Student: This site on an archaeal cytidylate kinase is mostly helical, with greasy methionines lying among charged glutamates, arginines and lysine. How does an antibody Fv cover the nonpolar parts without stranding those charges away from water?

The target is: MIITVSGMIGSGKSTLGKGIAKRFNIDYISIGDVMRRMAEEMNMTLNQFSEYAETHPEIDKKIDHLQKKRIKKAKNCVVDGRLSAYFATNPDLRIWLNAPLKVRAKRVASRDNISVKEAIDRIIERERSERKRYKSIYNIDLDDLSIYDLVINTGIFDVDATINIASNAIENLNRN

The starting Fv is: VH: DVQLQESGPSLVKPSQTLSLTCSVTGDSKRFGFWSWIRKFPGNRLEYMGYVFFGDFIYYNPSLKSRISITRDTSKNQYYLDLNSVTTEDTATYYCANGIVQYWGQGTLVTVSA VL: DIVLTQSPATLSVTPGNSVSLSCRASQSISKFLHWYQQKSHESPRLLIKFVSELQSGIPSRFSGSGSGTDFTLSINSVETEDFGMYFCQQLKKSPYTFGGGTKLEIK

Backbone model:
Amino acid sequence: MIITVSGMIGSGKSTLGKGIAKRFNIDYISIGDVMRRMAEEMNMTLNQFSEYAETHPEIDKKIDHLQKKRIKKAKNCVVDGRLSAYFATNPDLRIWLNAPLKVRAKRVASRDNISVKEAIDRIIERERSERKRYKSIYNIDLDDLSIYDLVINTGIFDVDATINIASNAIENLNRN
Amino acid sequence: DVQLQESGPSLVKPSQTLSLTCSVTGDSKRFGFWSWIRKFPGNRLEYMGYVFFGDFIYYNPSLKSRISITRDTSKNQYYLDLNSVTTEDTATYYCANGIVQYWGQGTLVTVSA
Amino acid sequence: DIVLTQSPATLSVTPGNSVSLSCRASQSISKFLHWYQQKSHESPRLLIKFVSELQSGIPSRFSGSGSGTDFTLSINSVETEDFGMYFCQQLKKSPYTFGGGTKLEIK
């Protein structure tokens, strides 16, 4: 069982991914955590790391390679990552999380103890960098949601509701 | 908090291989981004290369095929081998974390007959 | 390779005065520039990351500015402990080259 969870910054990806992993007793793999670790070792913020990666395509390719290896080793997992839907081999379900910018900015502001205005600026800059990089490196349009099996608006559904919706979708895949 | 210590010979003869070890303490993580830098007499710094995630390696083209950077994750150690040294390879050698956030103490290596 | 040119090569200053050190890149490096200080018989230490971000533990009399190709390290009211070598490094493109350095010395 391989489930991918992708989505906009501040849309609740890690919360859903952990919730699914716990409910189905499968591994949780966070590509965001890999990126945060790399940025920390380079003494960069995530925004600086994103801009750095724009001229170092080997960074994104290495992350992709690590993702594929971890999925193969785990066999049963939820993968939380922006490009996981593209790079996971034959996932059973591809989930995208969406929410309005203001909702996402409030979540980021609360999480990081910053103003909502600053959270908006950080989200816009990170998403701009990611769109540019993934289009340039992989010819992937992040705004094209056609590959996803399930899109959930977490501006309407809270954490428990989102986990329940996703879990029900997963249970219907394994129906006997 | 990361601490770095270089070790190896202080004197190497021309045409031999210069081999240095960097020992790292305070880093419990498997994601390693480790660099080697050298400082020549006259204060010129040269970025030699790095190892990143153990498998992603970069070497400065100026060192051509003479350089090798490897690691032993079980010992938390990183190694520099520089083949076929000449007196022009006399320098203080530093290991460093990242592209460079933390520097080791440095070790002077003299290449002399 | 991106060449970084530091000027002047040597800067003599009386303690208490302010100075500026220049680093110029052969092509745009955006804000991917670090400044290092190296005192005699010490390892280099990171002063400023990404042009203007002061590294933890570095006195506020140090500051940095610039973007693109022209960068400046400023020291407001130089102290005797500030004398030594100063290097810039670009992080935009491998190899991550260094400038030739500026020696800050007592006048």

Tutor: We can ask that of each trial, comparing it with the best design so far. All structures and binding outcomes here come from computer prediction, not measurement. Numbering runs sequentially along each chain, without an antibody scheme.

Student: Suppose someone swaps in heavy-chain Q101T. Is that an upgrade for binding?

Tutor: No, the prediction is more of a wash. In CDR-H3, glutamine rests against target N43, while the shorter threonine only grazes it and target E41. That contact seems to matter little, and glutamine stays.

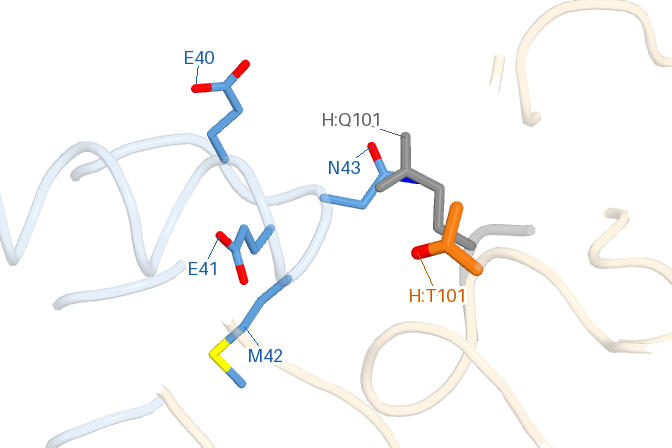
Heavy-chain Q101T is shown near target E41 and N43, with the old side chain gray, the new one orange and target residues blue. In every panel, a dashed line is a polar contact in that particular model; only those that persist from model to model count as bonds in the text.

Student: Assess whether light-chain F50L damages binding.

Tutor: It doesn't; predicted binding is stable. Either side chain at this CDR-L2 position lies against target M44 and Q48, so an aromatic ring appears unnecessary. Contacts shift elsewhere without a net benefit, and phenylalanine stays.

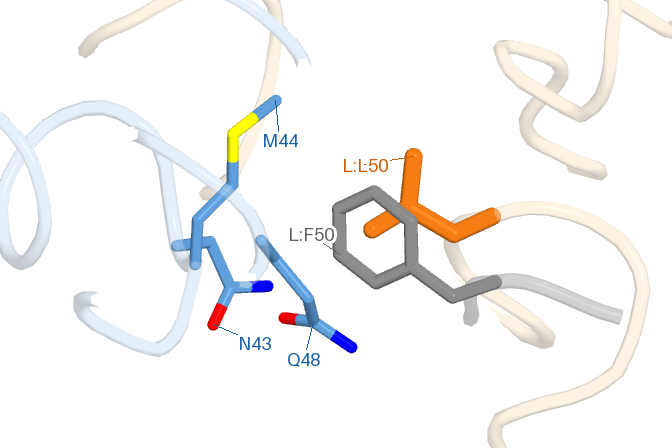
Light-chain F50L is shown with target N43, M44 and Q48.

Student: Is the light-chain F50W variant a poorer binder than the best design so far?

Tutor: Yes, it is predicted to be poorer, and it is dropped. No reliable bound arrangement emerges, so its contacts are unknown. Since leucine and phenylalanine both fit beside target M44 and Q48, tryptophan may simply be too bulky.

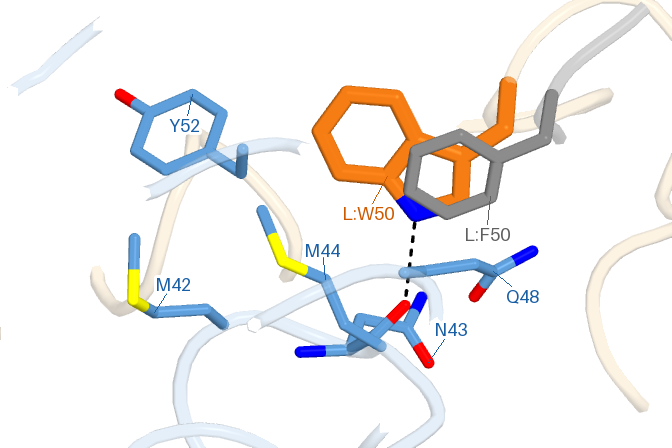
Light-chain F50W is shown with target M44, Q48 and Y52.

Student: Is the Fv a worse binder after light-chain Y96F?

Tutor: No, it is expected to bind about the same. This CDR-L3 tyrosine hydrogen-bonds to target Y52 and H56, which phenylalanine, lacking the hydroxyl, merely brushes. Such bonds may gain little over bonds to water, or a new one from heavy-chain Y50 to target K62 may compensate. Tyrosine stays.

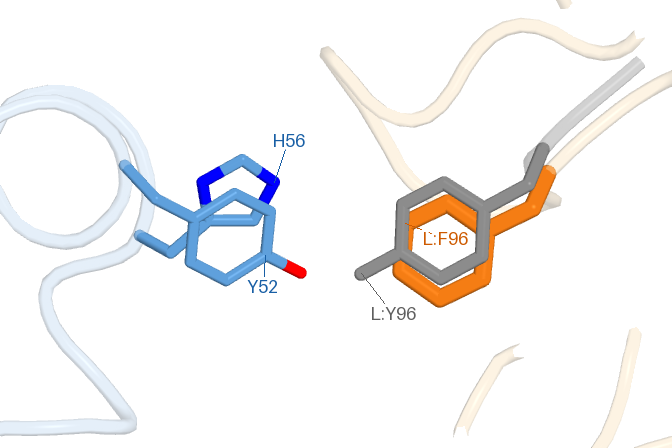
Light-chain Y96F is shown with target Y52 and H56.

Student: True or false: heavy-chain G32L costs the Fv some binding.

Tutor: False; it gains predicted binding, and the swap is kept. Glycine in CDR-H1 hardly reaches target E41, whereas leucine leans on target R37 and makes a backbone hydrogen bond to E41. Nearby, heavy-chain R30 gains a backbone hydrogen bond to target R37 and heavy-chain F33 meets target M38, though heavy-chain F31 leaves R37. Leucine may both cover arginine's hydrocarbon stem and steady a flexible loop.

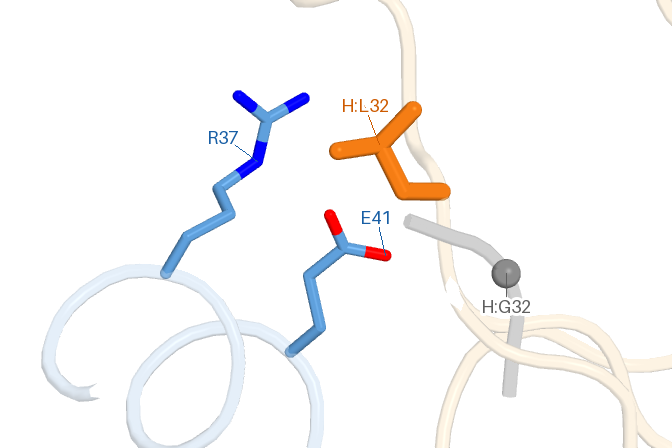
Heavy-chain G32L is shown with target R37 and E41.

Student: Suppose light-chain K92R goes in. Is that an upgrade?

Tutor: Yes, a predicted upgrade, and it is carried forward. Like lysine, arginine in CDR-L3 sits against target T55 and makes a backbone hydrogen bond to it, but it adds a salt bridge to target E51. The charge is unchanged, so its longer reach and broad guanidinium group probably make the difference. Heavy-chain F53 also picks up target R70.

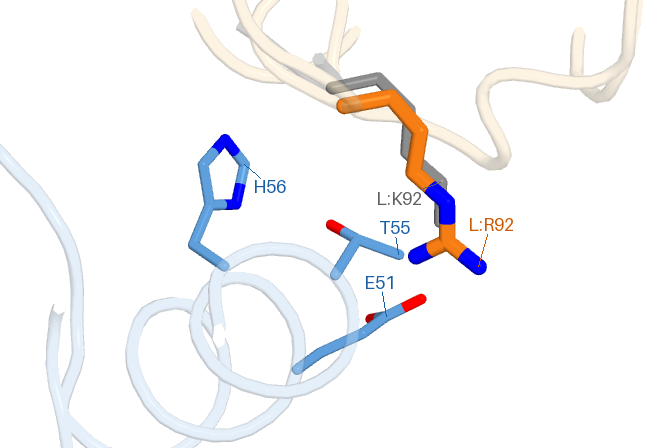
Light-chain K92R is shown with target E51, T55 and H56.

Student: Assess whether heavy-chain F33A damages binding.

Tutor: It does; predicted binding suffers badly, so phenylalanine stays. This CDR-H1 ring covers target M38, E41 and M42, with a backbone hydrogen bond to E41. The alanine variant cannot be placed with confidence. A methyl group presumably leaves the methionines uncovered, whereas a ring pairs well with their flexible, sulfur-bearing chains.

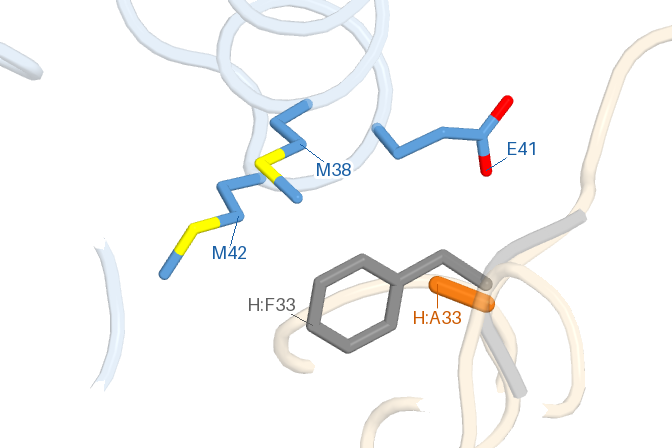
Heavy-chain F33A is shown with target M38, E41 and M42.

Student: Is the heavy-chain L32Y/light-chain S94T variant a poorer binder?

Tutor: Yes, poorer in the prediction, and neither swap is kept. Tyrosine preserves leucine's contacts with target R37 and E41, and threonine in CDR-L3 skims target H56 just as serine does. Elsewhere, heavy-chain K29 loses a backbone hydrogen bond to target R37, and heavy-chain F53 leaves target L66 and R70. The local contacts don't explain the decline, and neither swap can be singled out.

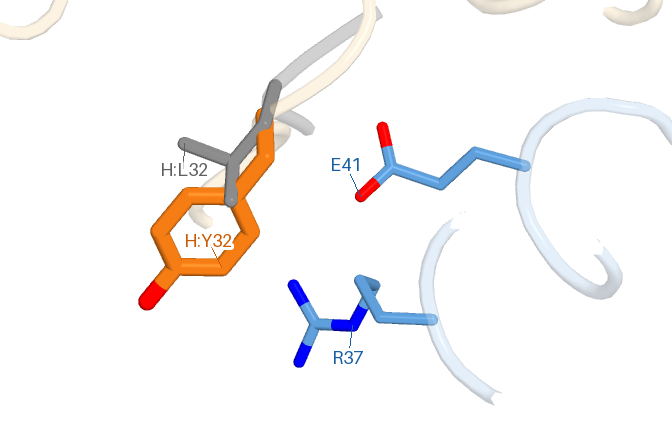
Heavy-chain L32Y is shown with target R37 and E41.

Student: After light-chain R92F, is the Fv a worse binder than the best design so far?

Tutor: Yes, it is computed to bind worse, so arginine stays. The salt bridge to target E51 and the contacts with target T55 give way to a backbone hydrogen bond to target H56. Together with the lysine comparison, this suggests the position rewards a positive charge that reaches E51, more than bulk.

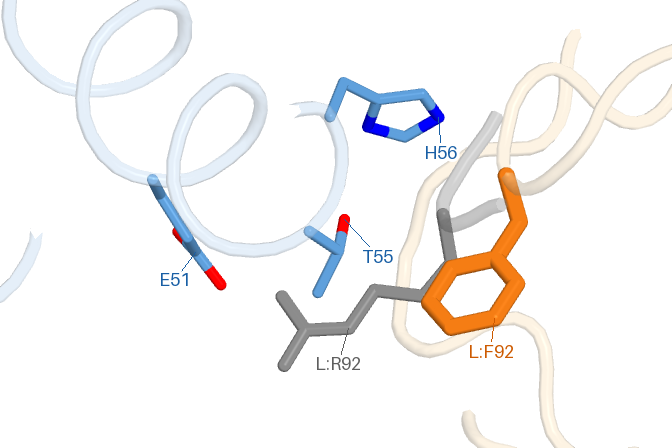
Light-chain R92F is shown with target E51, T55 and H56.

Student: True or false: heavy-chain F31G/F52N costs some binding.

Tutor: True, predicted binding is lost, and the pair is dropped. In CDR-H1, F31 rests on target E41, which glycine scarcely touches. In CDR-H2, F52 covers target V34, R37 and M38, while asparagine finds no lasting partner. Neighboring CDR-H1 residues also let go of target R37. Lost nonpolar coverage is a plausible cause, though each swap's share is unknown.

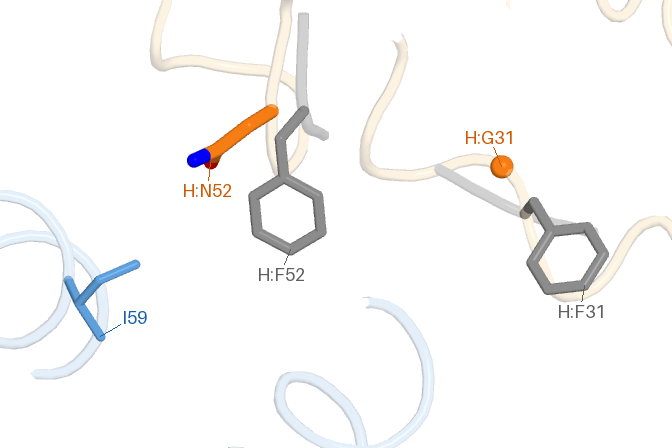
Heavy-chain F31G/F52N is shown with target I59, with the old binder laid onto the new pose.

Student: Suppose someone swaps in light-chain Q55T. Is that an upgrade?

Tutor: No, it is modelled as a wash, and glutamine stays. This CDR-L2 residue only grazes target N43 in the best design so far, and threonine makes no persistent contact. There is apparently little to lose.

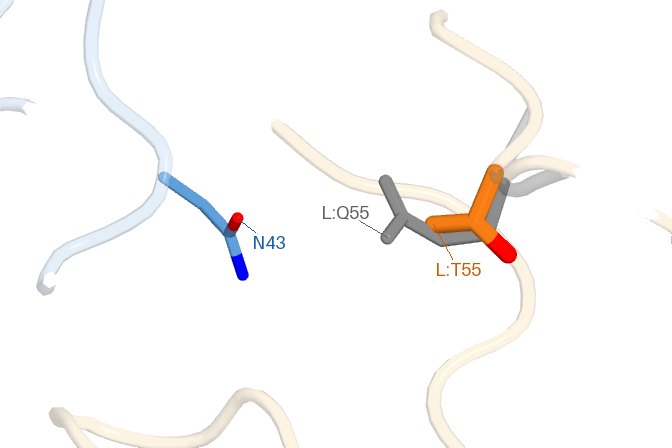
Light-chain Q55T is shown with target N43.

Student: Assess whether heavy-chain F33A/F53Y damages binding.

Tutor: It does; computed binding suffers greatly, and both swaps are discarded. Alanine gives up the ring's hold on target M38 and M42 and hardly meets E41. In CDR-H2, F53 lies against target L66 and R70, while tyrosine contacts target V34, M38 and L66 and hydrogen-bonds to R70. F33A alone is already very harmful, so it likely drives the loss, and tyrosine's new contacts do not rescue it.

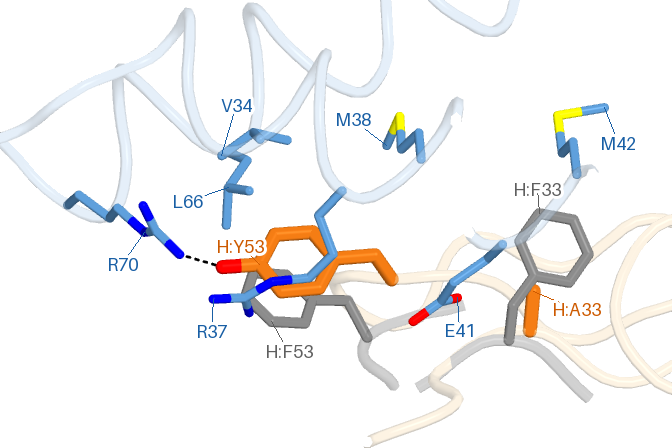
Heavy-chain F33A/F53Y is shown with target V34, M38, E41, M42, L66 and R70.

Student: Is the heavy-chain G98F/light-chain F50H variant a poorer binder?

Tutor: Yes, far poorer by prediction, and it is set aside. Beforehand, the CDR-H3 glycine just brushes target E41 and light-chain F50 lies on target M44 and Q48. Afterward, there is no trustworthy arrangement to inspect. A ring replacing glycine could crowd the loop, and histidine could be too polar beside methionine, but these possibilities cannot be separated.

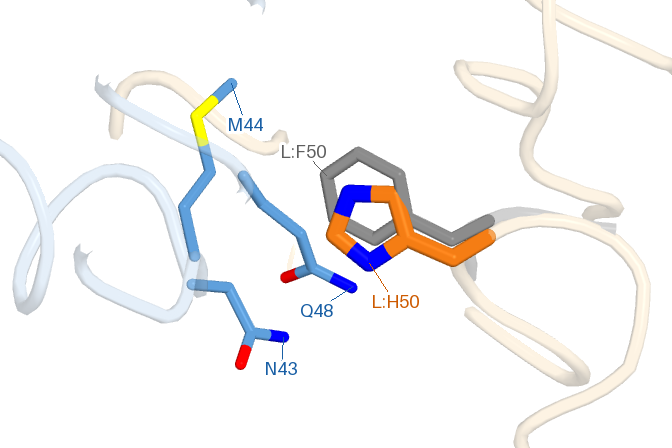
Light-chain F50H is shown with target N43, M44 and Q48, with the variant laid onto the earlier design's pose.

Student: Is the Fv a worse binder after heavy-chain F52D?

Tutor: Yes, it is predicted to bind much worse, so phenylalanine stays. The ring covers target V34, R37 and M38, while the aspartate variant's placement is uncertain. Although R37 might look like a partner for an acid, this patch probably wants nonpolar contact, and burying a charge is costly. The decline with the pair containing F52N fits that reading.

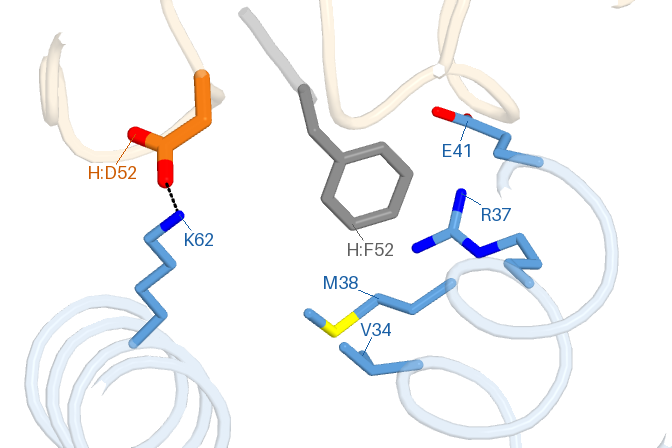
Heavy-chain F52D is shown with target V34, R37 and M38.

Student: True or false: heavy-chain Y58F/light-chain F32G costs some binding.

Tutor: True, a great deal of predicted binding is lost, and neither swap is kept. Heavy-chain Y58 in CDR-H2 has no stable target contact, whereas light-chain F32 in CDR-L1 presses against target E51 and Y52. Removing that ring is the likelier cause, but the variant has no dependable structure and neither swap is tested alone.

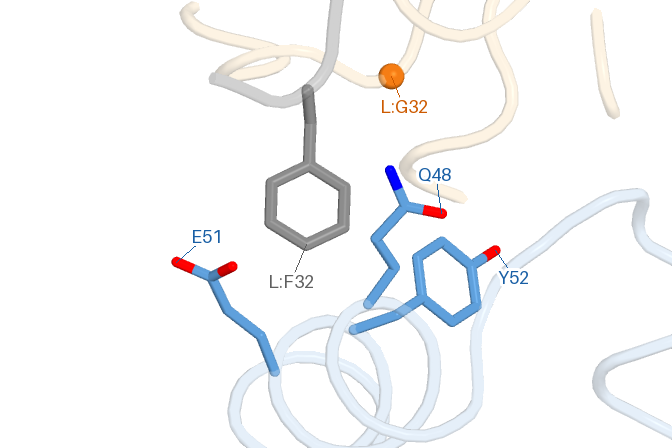
Light-chain F32G is shown with target Q48, E51 and Y52.

Student: Suppose heavy-chain G54A/light-chain K93Y goes in. Is that an upgrade?

Tutor: Yes, an upgrade in predicted binding, and both are kept. In CDR-H2, alanine reaches target L66, where glycine has no lasting contact. In CDR-L3, lysine only skims target H56, while tyrosine settles against target T55. Light-chain R92 adds a hydrogen bond to the backbone of target E51, and heavy-chain contacts around target R37 and M38 rearrange. Each swap plausibly fills unused space, but neither can take the credit alone.

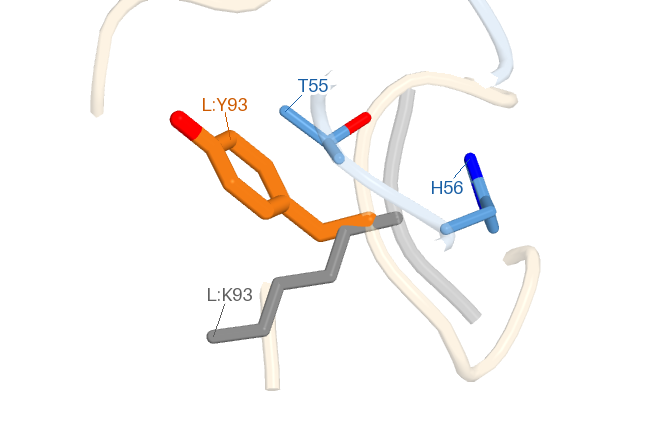
Light-chain K93Y is shown with target T55 and H56.

Student: Which design is best overall?

Tutor: The one carrying heavy-chain G32L/G54A and light-chain K92R/K93Y. Its predicted binding is far better than the starting design's, with moderate confidence in the modelled interface.

Its sequence is: VH: DVQLQESGPSLVKPSQTLSLTCSVTGDSKRFLFWSWIRKFPGNRLEYMGYVFFADFIYYNPSLKSRISITRDTSKNQYYLDLNSVTTEDTATYYCANGIVQYWGQGTLVTVSA VL: DIVLTQSPATLSVTPGNSVSLSCRASQSISKFLHWYQQKSHESPRLLIKFVSELQSGIPSRFSGSGSGTDFTLSINSVETEDFGMYFCQQLRYSPYTFGGGTKLEIK

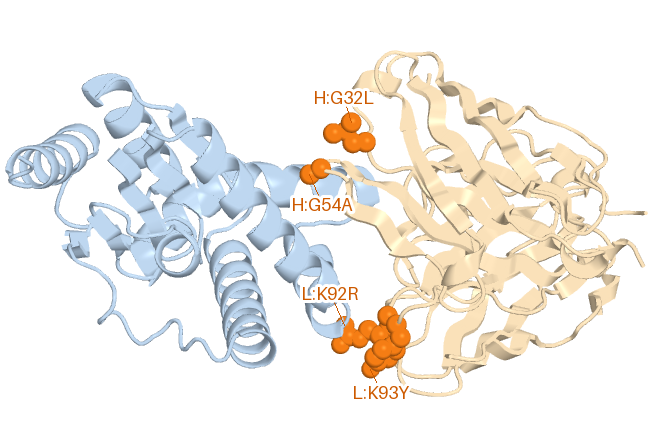
The whole final complex is shown with the target pale blue, the binder pale orange and the side chains that differ from the start as orange spheres.

Student: So what does this target want from a binder?

Tutor: The predictions favor aromatic cover over target M38 and M42, supplied by heavy-chain F33 and F52, with heavy-chain F53 and F56 alongside. Light-chain F32 probably plays a similar part at target E51 and Y52. They favor leucine over glycine at heavy-chain 32, arginine at light-chain 92 to reach target E51, and the pairing of alanine at heavy-chain 54 with tyrosine at light-chain 93. Light-chain 50 suits a moderately sized nonpolar group, either phenylalanine or leucine, while heavy-chain 101 and light-chain 55 and 96 tolerate the modest swaps tried.

They disfavor trimming the central rings, placing an acid at heavy-chain 52, enlarging light-chain 50 to tryptophan, and trading the salt bridge at light-chain 92 for a nonpolar ring.